# Fitting a two-helix surface to an AsnC/Lrp ligand-binding domain

The target was a ligand-binding domain from an AsnC/Lrp-type transcription regulator of the TACK group of archaea. Its binding site set a mixed chemical problem. Greasy side chains on its strands (Leu5, Leu7, Phe36, Phe47, Leu75) offered a surface to bury, but charged residues lay around and among them: Arg3, Arg27 and Arg41 were positive, while Asp34, Glu73 and Glu77 were negative. A binder had to cover the first group without mismatching the second.

Every structure and every outcome below came from a prediction model; nothing was measured in the laboratory.

Target sequence: MVRGLILIKTTARAVSLRFPNVVKEARKIPGVTDAFSVFGRFDVAVFIEAEDYDKLREIASKVNAIPGVKSTETLSEA

The binder was a 67-residue miniprotein that met this site with its first and third helices.

Starting binder sequence: SLEEKIEFIKAIIKRIMEEYPPKIPPEIREALENLLKEIDNATTEEEVKEYVEELIEIYEEIMEAQN

Computed backbone of the complex, before any changes:
Amino acid sequence: MVRGLILIKTTARAVSLRFPNVVKEARKIPGVTDAFSVFGRFDVAVFIEAEDYDKLREIASKVNAIPGVKSTETLSEA
Amino acid sequence: SLEEKIEFIKAIIKRIMEEYPPKIPPEIREALENLLKEIDNATTEEEVKEYVEELIEIYEEIMEAQN
Repeated sequence: MVRGLILIKTTARAVSLRFPNVVKEARKIPGVTDAFSVFGRFDVAVFIEAEDYDKLREIASKVNAIPGVKSTETLSEA
Repeated sequence: SLEEKIEFIKAIIKRIMEEYPPKIPPEIREALENLLKEIDNATTEEEVKEYVEELIEIYEEIMEAQN
């Protein structure tokens, strides 16, 4: 079991109602244990757990694919 | 659970201090050490969120110090 913290930058001009709430979409992804908005140069923090590093990477890829996500950084304990 | 989040955040802080020891300015290392101590006092999800925001600020400073 490996854990990660994904730091998300969202698009600055996602004012359209067509863009989903990144926090809500992240919480739907299996392996995401929590997600919330943050202040600073990142906009959303996402806690993830996975069986191994390959699965952790798969979850991070799904998070990066959420509409409104500009970029991500992943911090892990290993 | 709240305790599990705290332990994970502490593990991340410890890893950062282990992975970047020669490149972390003393002020930033002290900030990480203080955060490691302070997060044990967190009793709410909101407090944990505030500590995550502090970690993010410190992490950004570390990344700037690398270049």

In the starting model, the binder's Phe8, Ile9 and Ile12 on helix 1 and Val52, Ile56 and Tyr59 on helix 3 covered the greasy surface. Around them, the binder's Lys5 paired with the target's Asp34, and its Glu64 with the target's Arg41. This design was the first template. Each candidate was compared with the template of the moment and replaced it only if it ranked better.

## Candidate 1: isoleucine 12 to leucine, arginine 15 to glutamine

Both swaps lay on helix 1. The candidate ranked better than the template and took its place. Ile12 had packed against the target's Leu5 and Leu75; Leu12 kept both and also reached Ser76. Arg15 had bonded through its side chain to the backbone of Ser76, and Gln15 did so to the backbones of both Ser76 and Ala78. That extra hydrogen bond may have helped, though the two swaps were not separated.

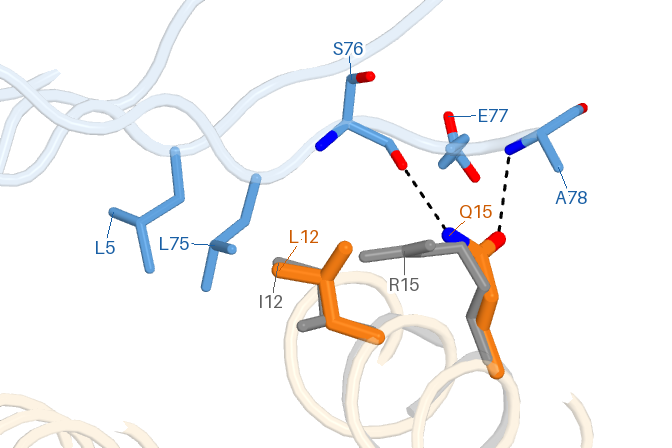
Isoleucine 12 to leucine and arginine 15 to glutamine, near the target's Leu5, Leu75, Ser76, Glu77 and Ala78, with the old side chains gray, the new ones orange and the target's residues blue. Only one of the repeated predictions is pictured each time, with dashes for its possible hydrogen bonds; the text follows the consensus of the predictions, so the two can differ.

## Candidate 2: phenylalanine 8 to leucine, glutamate 53 to glutamine, isoleucine 56 to valine, glutamate 60 to aspartate

One swap was on helix 1 and three on helix 3. The candidate scored about level with the template, which stayed. Leu8 lost Phe8's contact with the target's Leu5 but kept Arg3, Gly4, Phe47 and Glu77. Gln53 still bonded to the backbone of Phe39, Val56 no longer touched Val38, and Asp60 gained a bond to the backbone of Arg41 while leaving Phe42. The likely reason for the tie is that each swap kept the general character of its side chain, so small losses and gains offset each other.

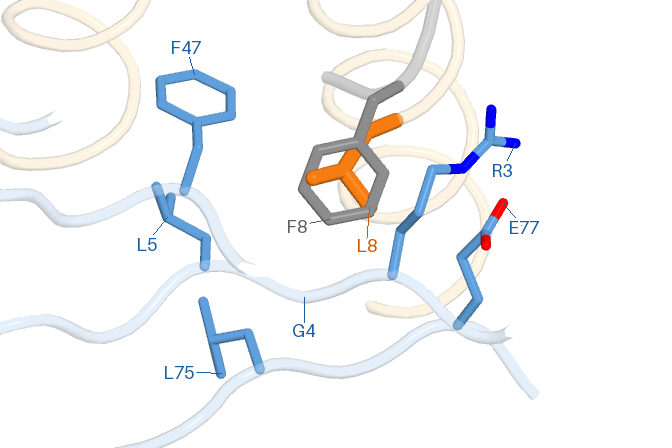
Phenylalanine 8 to leucine, beside the target's Arg3, Gly4, Leu5, Phe47, Leu75 and Glu77.

## Candidate 3: glutamate 4 to aspartate, isoleucine 9 to aspartate, leucine 12 to glutamate, glutamate 64 to aspartate

Three swaps were on helix 1 and one near the end of helix 3. The modelled interface deteriorated severely, and the template stayed. In it, Ile9 packed on the target's Phe47, Leu12 covered Leu5 and Leu75, and Glu64 paired with Arg41, while Glu4 made little contact. The model could not place the new binder with confidence, so no new contacts could be read. Negative charges at 9 and 12, facing greasy residues, are a plausible cause.

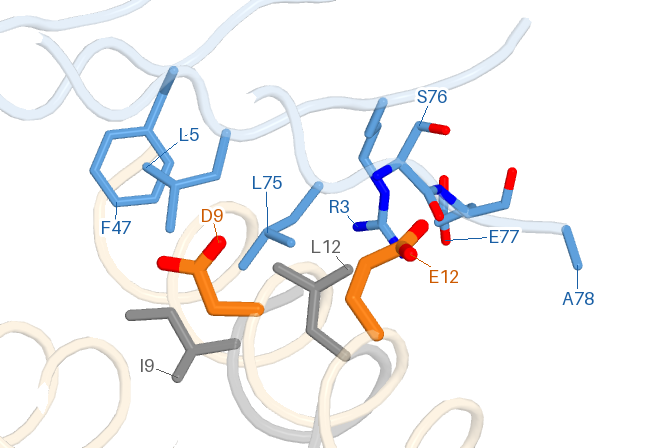
Leucine 12 to glutamate and isoleucine 9 to aspartate, laid onto the earlier design's pose near the target's Leu5, Phe47 and Leu75.

## Candidate 4: phenylalanine 8 to aspartate, isoleucine 9 to methionine, valine 52 to serine

Positions 8 and 9 sat on helix 1, and 52 on helix 3. This candidate was predicted to bind far worse, so the template was kept. There, Phe8 and Ile9 both packed on the target's Phe47, and Val52 on Phe36. With the swaps, the model gave no reliable placement. Two of the three greasy side chains had become polar or charged, which probably weakened burial, but the share of each swap is unknown.

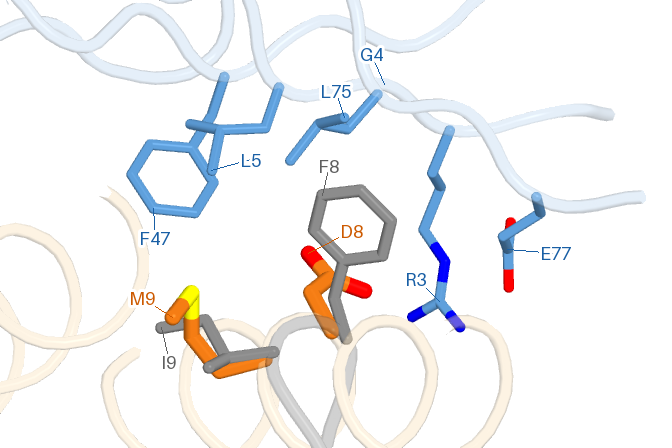
Phenylalanine 8 to aspartate and isoleucine 9 to methionine, laid onto the earlier design's pose near the target's Arg3, Leu5 and Phe47.

## Candidate 5: glutamate 53 to asparagine, glutamate 60 to lysine

Both positions were on helix 3. The candidate scored far below the template, which remained in place. Glu53 had packed on the target's Val38 and Phe39 and bonded to the backbone of Phe39; Glu60 had lain against Arg41 and Phe42. The new complex could not be modelled confidently. Lysine 60 would have put a positive charge beside the target's positive Arg41, a likely handicap, although asparagine 53 may have contributed.

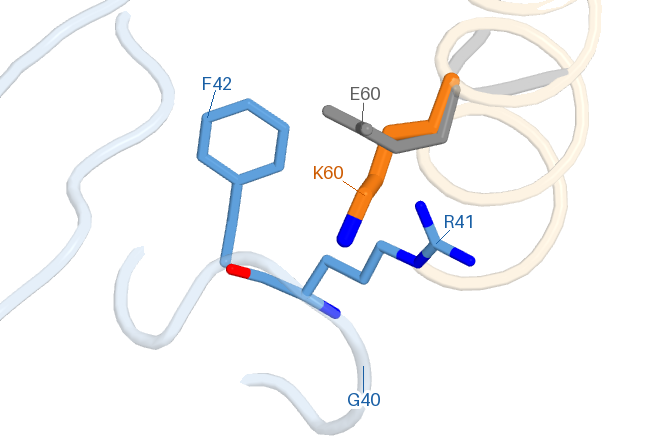
Glutamate 60 to lysine, laid onto the earlier design's pose near the target's Gly40, Arg41 and Phe42.

## Candidate 6: phenylalanine 8 to leucine, valine 52 to alanine

This pair trimmed one greasy side chain on each helix. Its rank was about the same as the template's, and the template did not change. Leu8 again gave up only the target's Leu5, and Ala52 was left with slight contact to Phe36 and Phe47. Elsewhere, the binder's Glu53 lost its hold on Phe39, while Glu60 gained bonds to the backbones of Arg41 and Phe42, and Tyr59 reached Leu7. The losses and gains appear to have balanced.

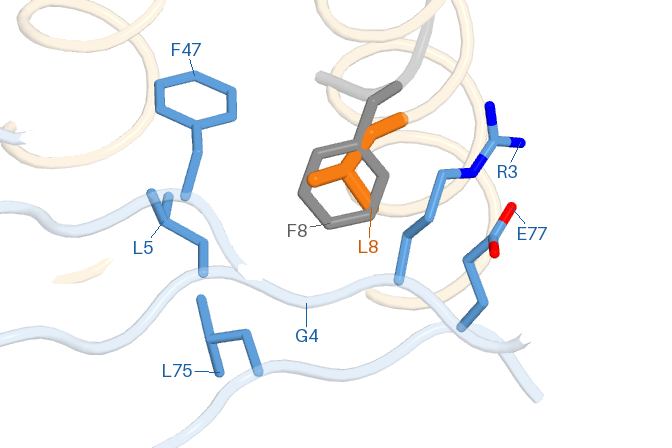
Phenylalanine 8 to leucine, with the target's Arg3, Gly4, Leu5, Phe47, Leu75 and Glu77.

## Candidate 7: glutamate 7 to aspartate, phenylalanine 8 to leucine, isoleucine 16 to leucine

All three swaps fell on helix 1. The candidate was predicted to bind better and became the new template. Glu7 had made no steady contact, whereas Asp7 formed a salt bridge with the target's Arg3. Leu8 kept most of Phe8's contacts, and position 16 touched nothing before or after. The new charge pair is the clearest candidate for a cause, but no variant tested it alone.

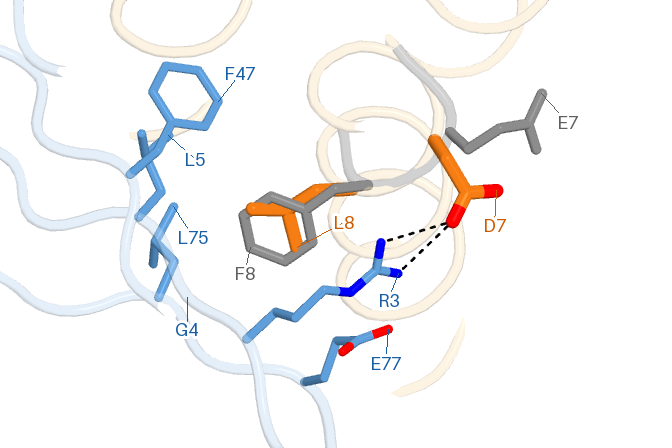
Phenylalanine 8 to leucine and glutamate 7 to aspartate, near the target's Arg3, Gly4, Leu5, Phe47 and Glu77.

## Candidate 8: lysine 5 to arginine, glutamate 53 to phenylalanine, tyrosine 59 to isoleucine

One swap was on helix 1 and two on helix 3. The candidate ranked far worse, leaving the template as it was. Lys5 had paired with the target's Asp34, Glu53 had bonded to the backbone of Phe39, and Tyr59 had packed on Leu75 while bonding to Glu73. No trustworthy pose emerged after the swaps. Isoleucine and phenylalanine side chains cannot form hydrogen bonds, so two polar links were probably lost.

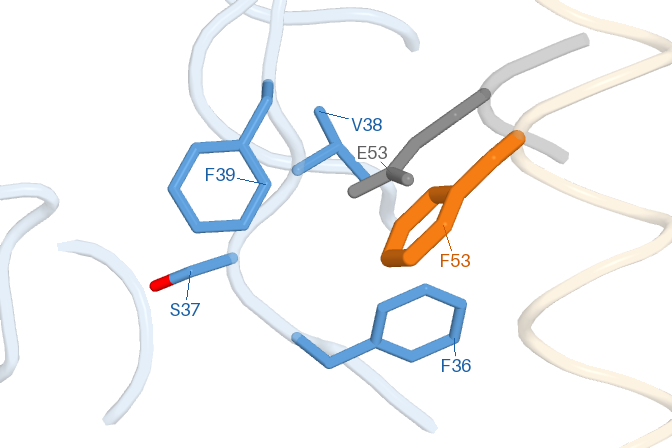
Glutamate 53 to phenylalanine, beside the target's Phe36, Ser37, Val38 and Phe39.

## Candidate 9: leucine 12 to methionine, leucine 55 to isoleucine, isoleucine 56 to phenylalanine

These swaps exchanged greasy side chains for other greasy ones, on helix 1 and helix 3. Even so, the modelled interface became far worse, and the template was retained. Leu12 had covered the target's Leu5, Leu75 and Ser76; Ile56 had packed on Leu7, Val38 and Phe42; Leu55 had only grazed Leu5. The model lost confidence in the placement. Phenylalanine is much bulkier than isoleucine and may not have fitted at 56, but the other swaps cannot be excluded.

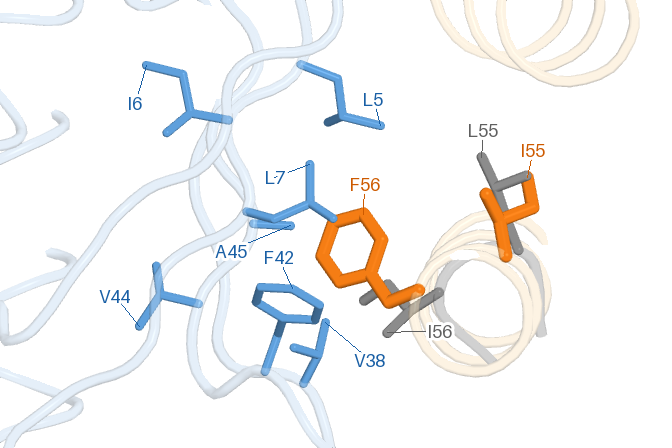
Isoleucine 56 to phenylalanine and leucine 55 to isoleucine, near the target's Leu5, Leu7, Val38 and Phe42.

## Candidate 10: lysine 5 to phenylalanine, aspartate 7 to lysine, tyrosine 59 to lysine

Two swaps were on helix 1 and one on helix 3. The candidate scored far below the template, which held its place. Lys5 had paired with the target's Asp34, Asp7 with Arg3, and Tyr59 had bonded to Glu73. No confident placement was available for the altered binder. The swaps removed one favorable charge and reversed another, so lost charge pairing is a reasonable inference.

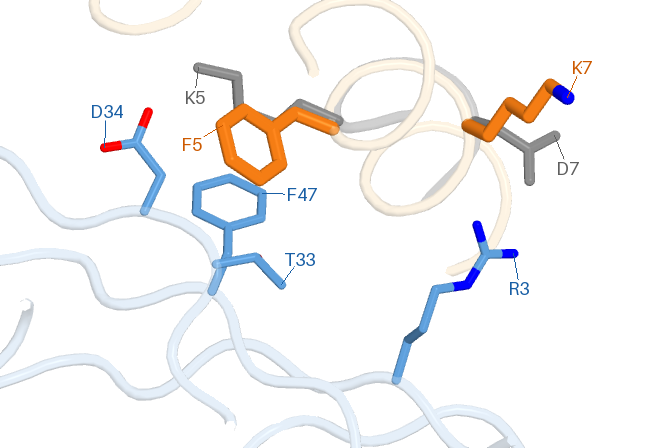
Lysine 5 to phenylalanine and aspartate 7 to lysine, near the target's Arg3, Thr33, Asp34 and Phe47.

## Candidate 11: lysine 49 to valine, glutamate 53 to tyrosine

Both swaps were on helix 3, four residues apart. The candidate ranked worse, and the template stayed. Val49 still packed on the target's Phe36, and Tyr53 still packed on Val38 and Phe39. Missing were two side-chain bonds to the target's backbone: Lys49's to Ser37 and Glu53's to Phe39. Packing alone probably did not make up for them.

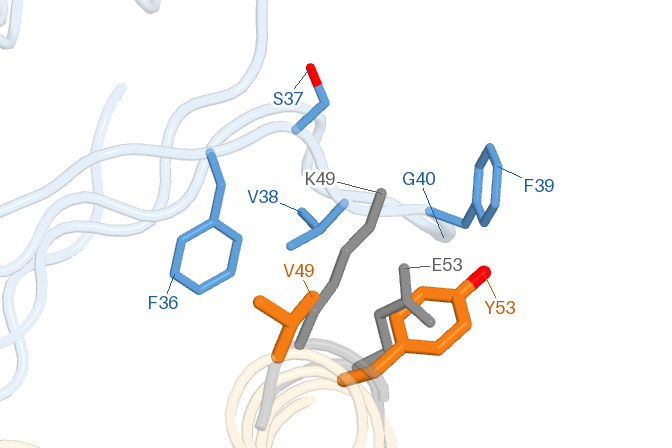
Glutamate 53 to tyrosine and lysine 49 to valine, near the target's Phe36, Ser37, Val38, Phe39 and Gly40.

## Candidate 12: lysine 49 to asparagine, tyrosine 59 to histidine, glutamate 60 to tyrosine

All three positions were on helix 3. The candidate was predicted to bind worse than the template, which was kept. The binder also settled in a different pose: His59 met the target's Asp34 and Phe47 instead of Glu73 and Leu75, Tyr60 lay on Arg3 instead of Arg41, and Asn49 made only slight contact with Leu75. Because the whole arrangement moved, the contacts cannot show which swap mattered.

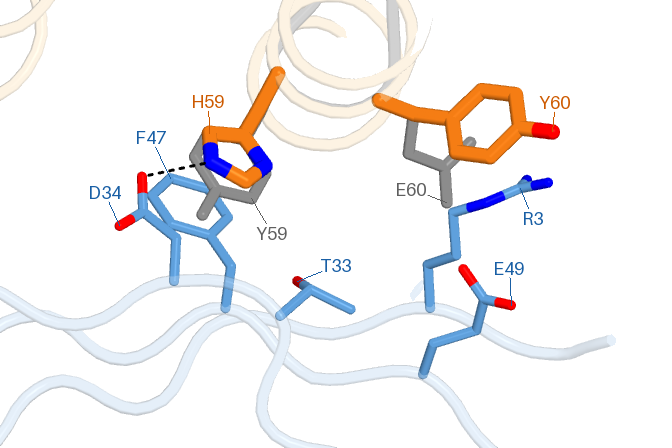
Tyrosine 59 to histidine and glutamate 60 to tyrosine, with the old binder laid onto the new pose near the target's Arg3, Asp34 and Phe47.

## Candidate 13: glutamine 15 to methionine, valine 52 to methionine

Each helix received one methionine. The result scored below the template, so nothing was carried forward. Met52 reached more of the target than Val52 had, adding Leu5 and Ala45 to Phe36. Met15, however, only brushed Ser76, whereas Gln15 had bonded to the backbones of Ser76 and Ala78. The lost polar bonds may have outweighed the added greasy contact.

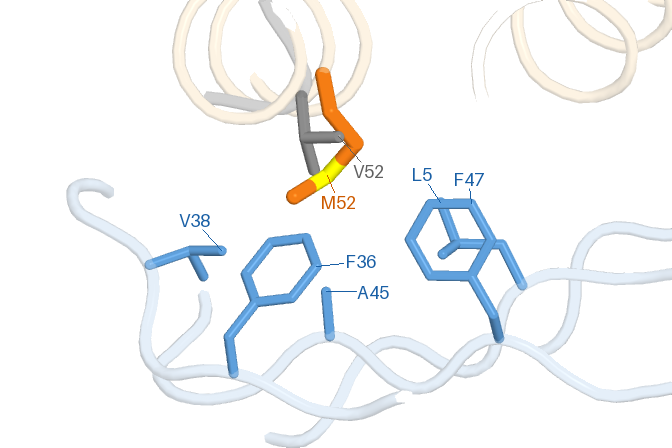
Valine 52 to methionine, beside the target's Leu5, Phe36, Val38, Ala45 and Phe47.

## Candidate 14: glutamate 4 to serine, valine 52 to alanine, glutamate 53 to glutamine, glutamate 64 to aspartate

One swap was on helix 1 and three on helix 3. The candidate ranked better and became the template. Glu4 had sat near the target's Glu49, a like charge; Ser4 instead bonded to Arg3 through both its backbone and its side chain. Gln53 and Asp64 preserved the contacts of the residues they replaced, while Ala52 packed less. The binder's Lys49 took over the pairing with Asp34 from Lys5, and Asp7 lost its pairing with Arg3. Relief of the repulsion at position 4 may have contributed, but four swaps came together.

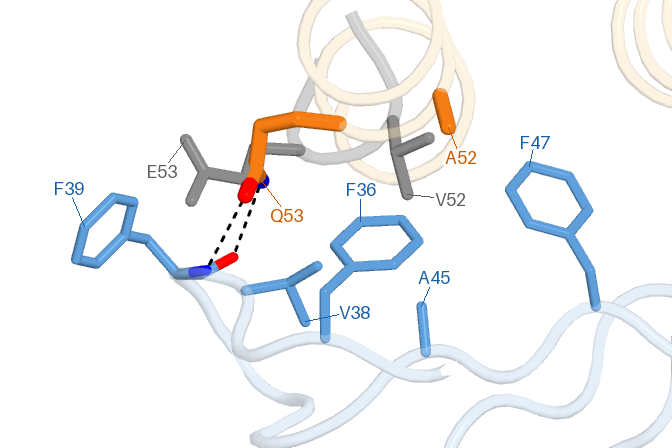
Glutamate 53 to glutamine and valine 52 to alanine, near the target's Phe36, Val38, Phe39, Ala45 and Phe47.

## Candidate 15: lysine 49 to arginine, glutamate 57 to asparagine

Both swaps were on helix 3. The modelled interface improved, and this candidate became the template. Arg49 repeated Lys49's contacts: a salt bridge with the target's Asp34, packing on Phe36, and an unfavorable closeness to Arg27. Asn57 barely met Phe39, and the binder's Val48 newly packed on Phe47. These modest changes do not clearly explain the gain.

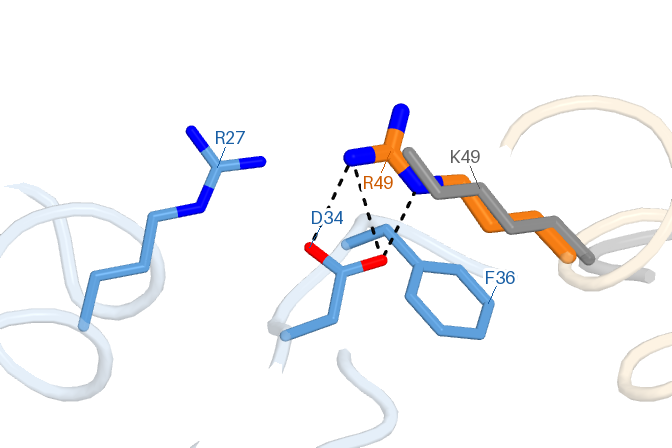
Lysine 49 to arginine, near the target's Arg27, Asp34 and Phe36.

## Candidate 16: lysine 10 to alanine, glutamate 50 to glycine

Position 10 was on helix 1 and position 50 on helix 3. The candidate performed about the same as the template, which stayed. Neither residue had a steady contact with the target before or after its swap, which fits the lack of change.

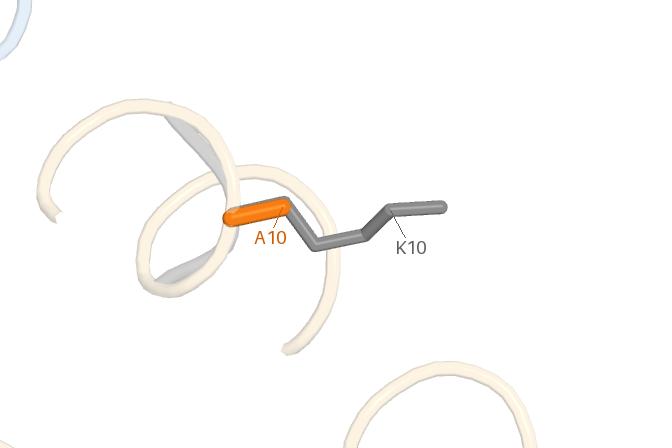
Lysine 10 to alanine, with no target residue close enough to be drawn.

## Candidate 17: alanine 11 to lysine, glutamate 60 to proline, methionine 63 to glutamine

One swap was on helix 1 and two were late in helix 3. The candidate ranked better and replaced the template. Ala11 had barely met the target's Glu77; Lys11 formed a salt bridge with it, despite also lying near Arg3. Gln63 bonded to Glu73, and Asp7 regained its pairing with Arg3. Pro60 kept contact with Arg41 but lost Glu60's bond to that residue's backbone. The new polar links probably outweighed this loss, though no swap was tested alone.

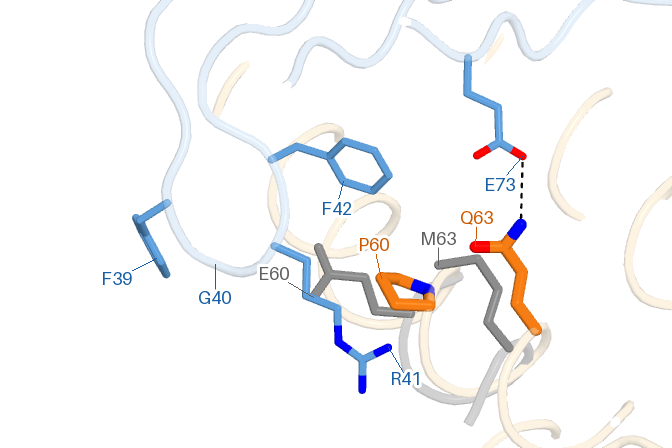
Glutamate 60 to proline and methionine 63 to glutamine, near the target's Phe39, Gly40, Arg41, Phe42 and Glu73.

## Candidate 18: serine 4 to tyrosine, lysine 5 to valine, glutamine 15 to phenylalanine, alanine 52 to leucine

Three swaps were on helix 1 and one on helix 3. The candidate was predicted to bind far worse, and the template stood. Tyr4 packed on the target's Arg3 and bonded to Glu49, and Leu52 added Phe36 to its contacts. Yet Val5 lost Thr33, and Phe15 gave up Gln15's bonds to the backbones of Ser76 and Ala78. The lost bonds may be part of the reason, but the contacts do not fully account for so large a drop.

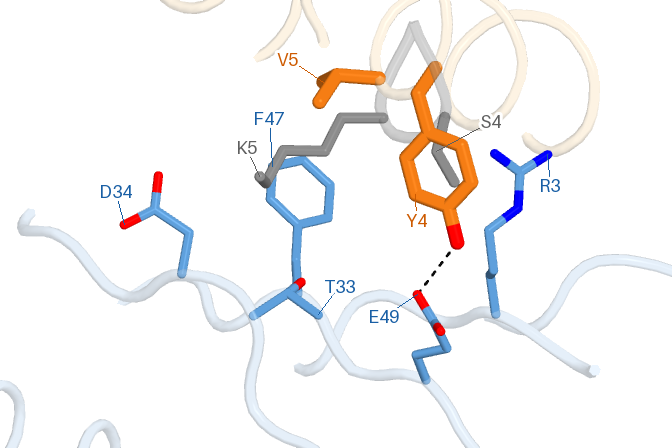
Serine 4 to tyrosine and lysine 5 to valine, near the target's Arg3, Thr33, Asp34, Phe47 and Glu49.

## The overall best

Candidate 17 finished as the best design, ranking far better than the starting binder in the predictions, with a confidently modelled interface.

Final binder sequence: SLESKIDLIKKLIKQLMEEYPPKIPPEIREALENLLKEIDNATTEEEVREYAQELINIYPEIQDAQN

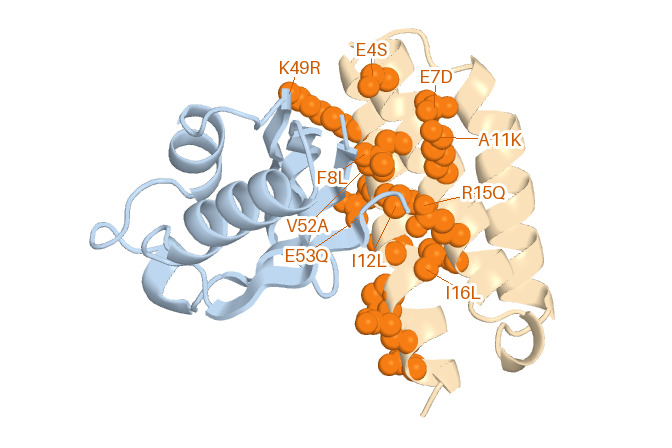
The whole final complex, with the target pale blue, the binder pale orange and the side chains that differ from the start shown as orange spheres.

## What this target wants from a binder

The predictions favored a greasy center of modest size. On helix 1, that meant leucine at 8 and 12 and isoleucine at 9, against the target's Phe47 and Leu75. On helix 3, it meant isoleucine at 56, with valine tolerated, and a small greasy residue, alanine or valine, at 52. Acidic residues at 8, 9 or 12 appeared only in candidates that fell far behind, as did phenylalanine at 56. Larger side chains at 52 also came with losses, always alongside a swap at 15.

Around that center, matching polar groups were favored. Glutamine suited 15, where it bonded to the target's backbone; both greasy replacements came in weaker candidates. Glutamate or glutamine suited 53, while asparagine, phenylalanine and tyrosine did not fare well there. Tyrosine was the safest choice at 59, since it both packed on Leu75 and bonded to Glu73.

Charge placement followed the target's own pattern. Aspartate at 7 and an acidic residue at 64 faced arginines, lysine at 11 faced Glu77, and lysine or arginine at 49 could pair with Asp34. Lysine was best kept at 5, even though its partner changed between models. Serine at 4 and glutamine at 63 appeared in improved candidates. Position 60 accepted glutamate, aspartate or proline, but lysine beside Arg41 looked unwise.

Because every candidate combined swaps, these are leanings rather than proven rules for single positions.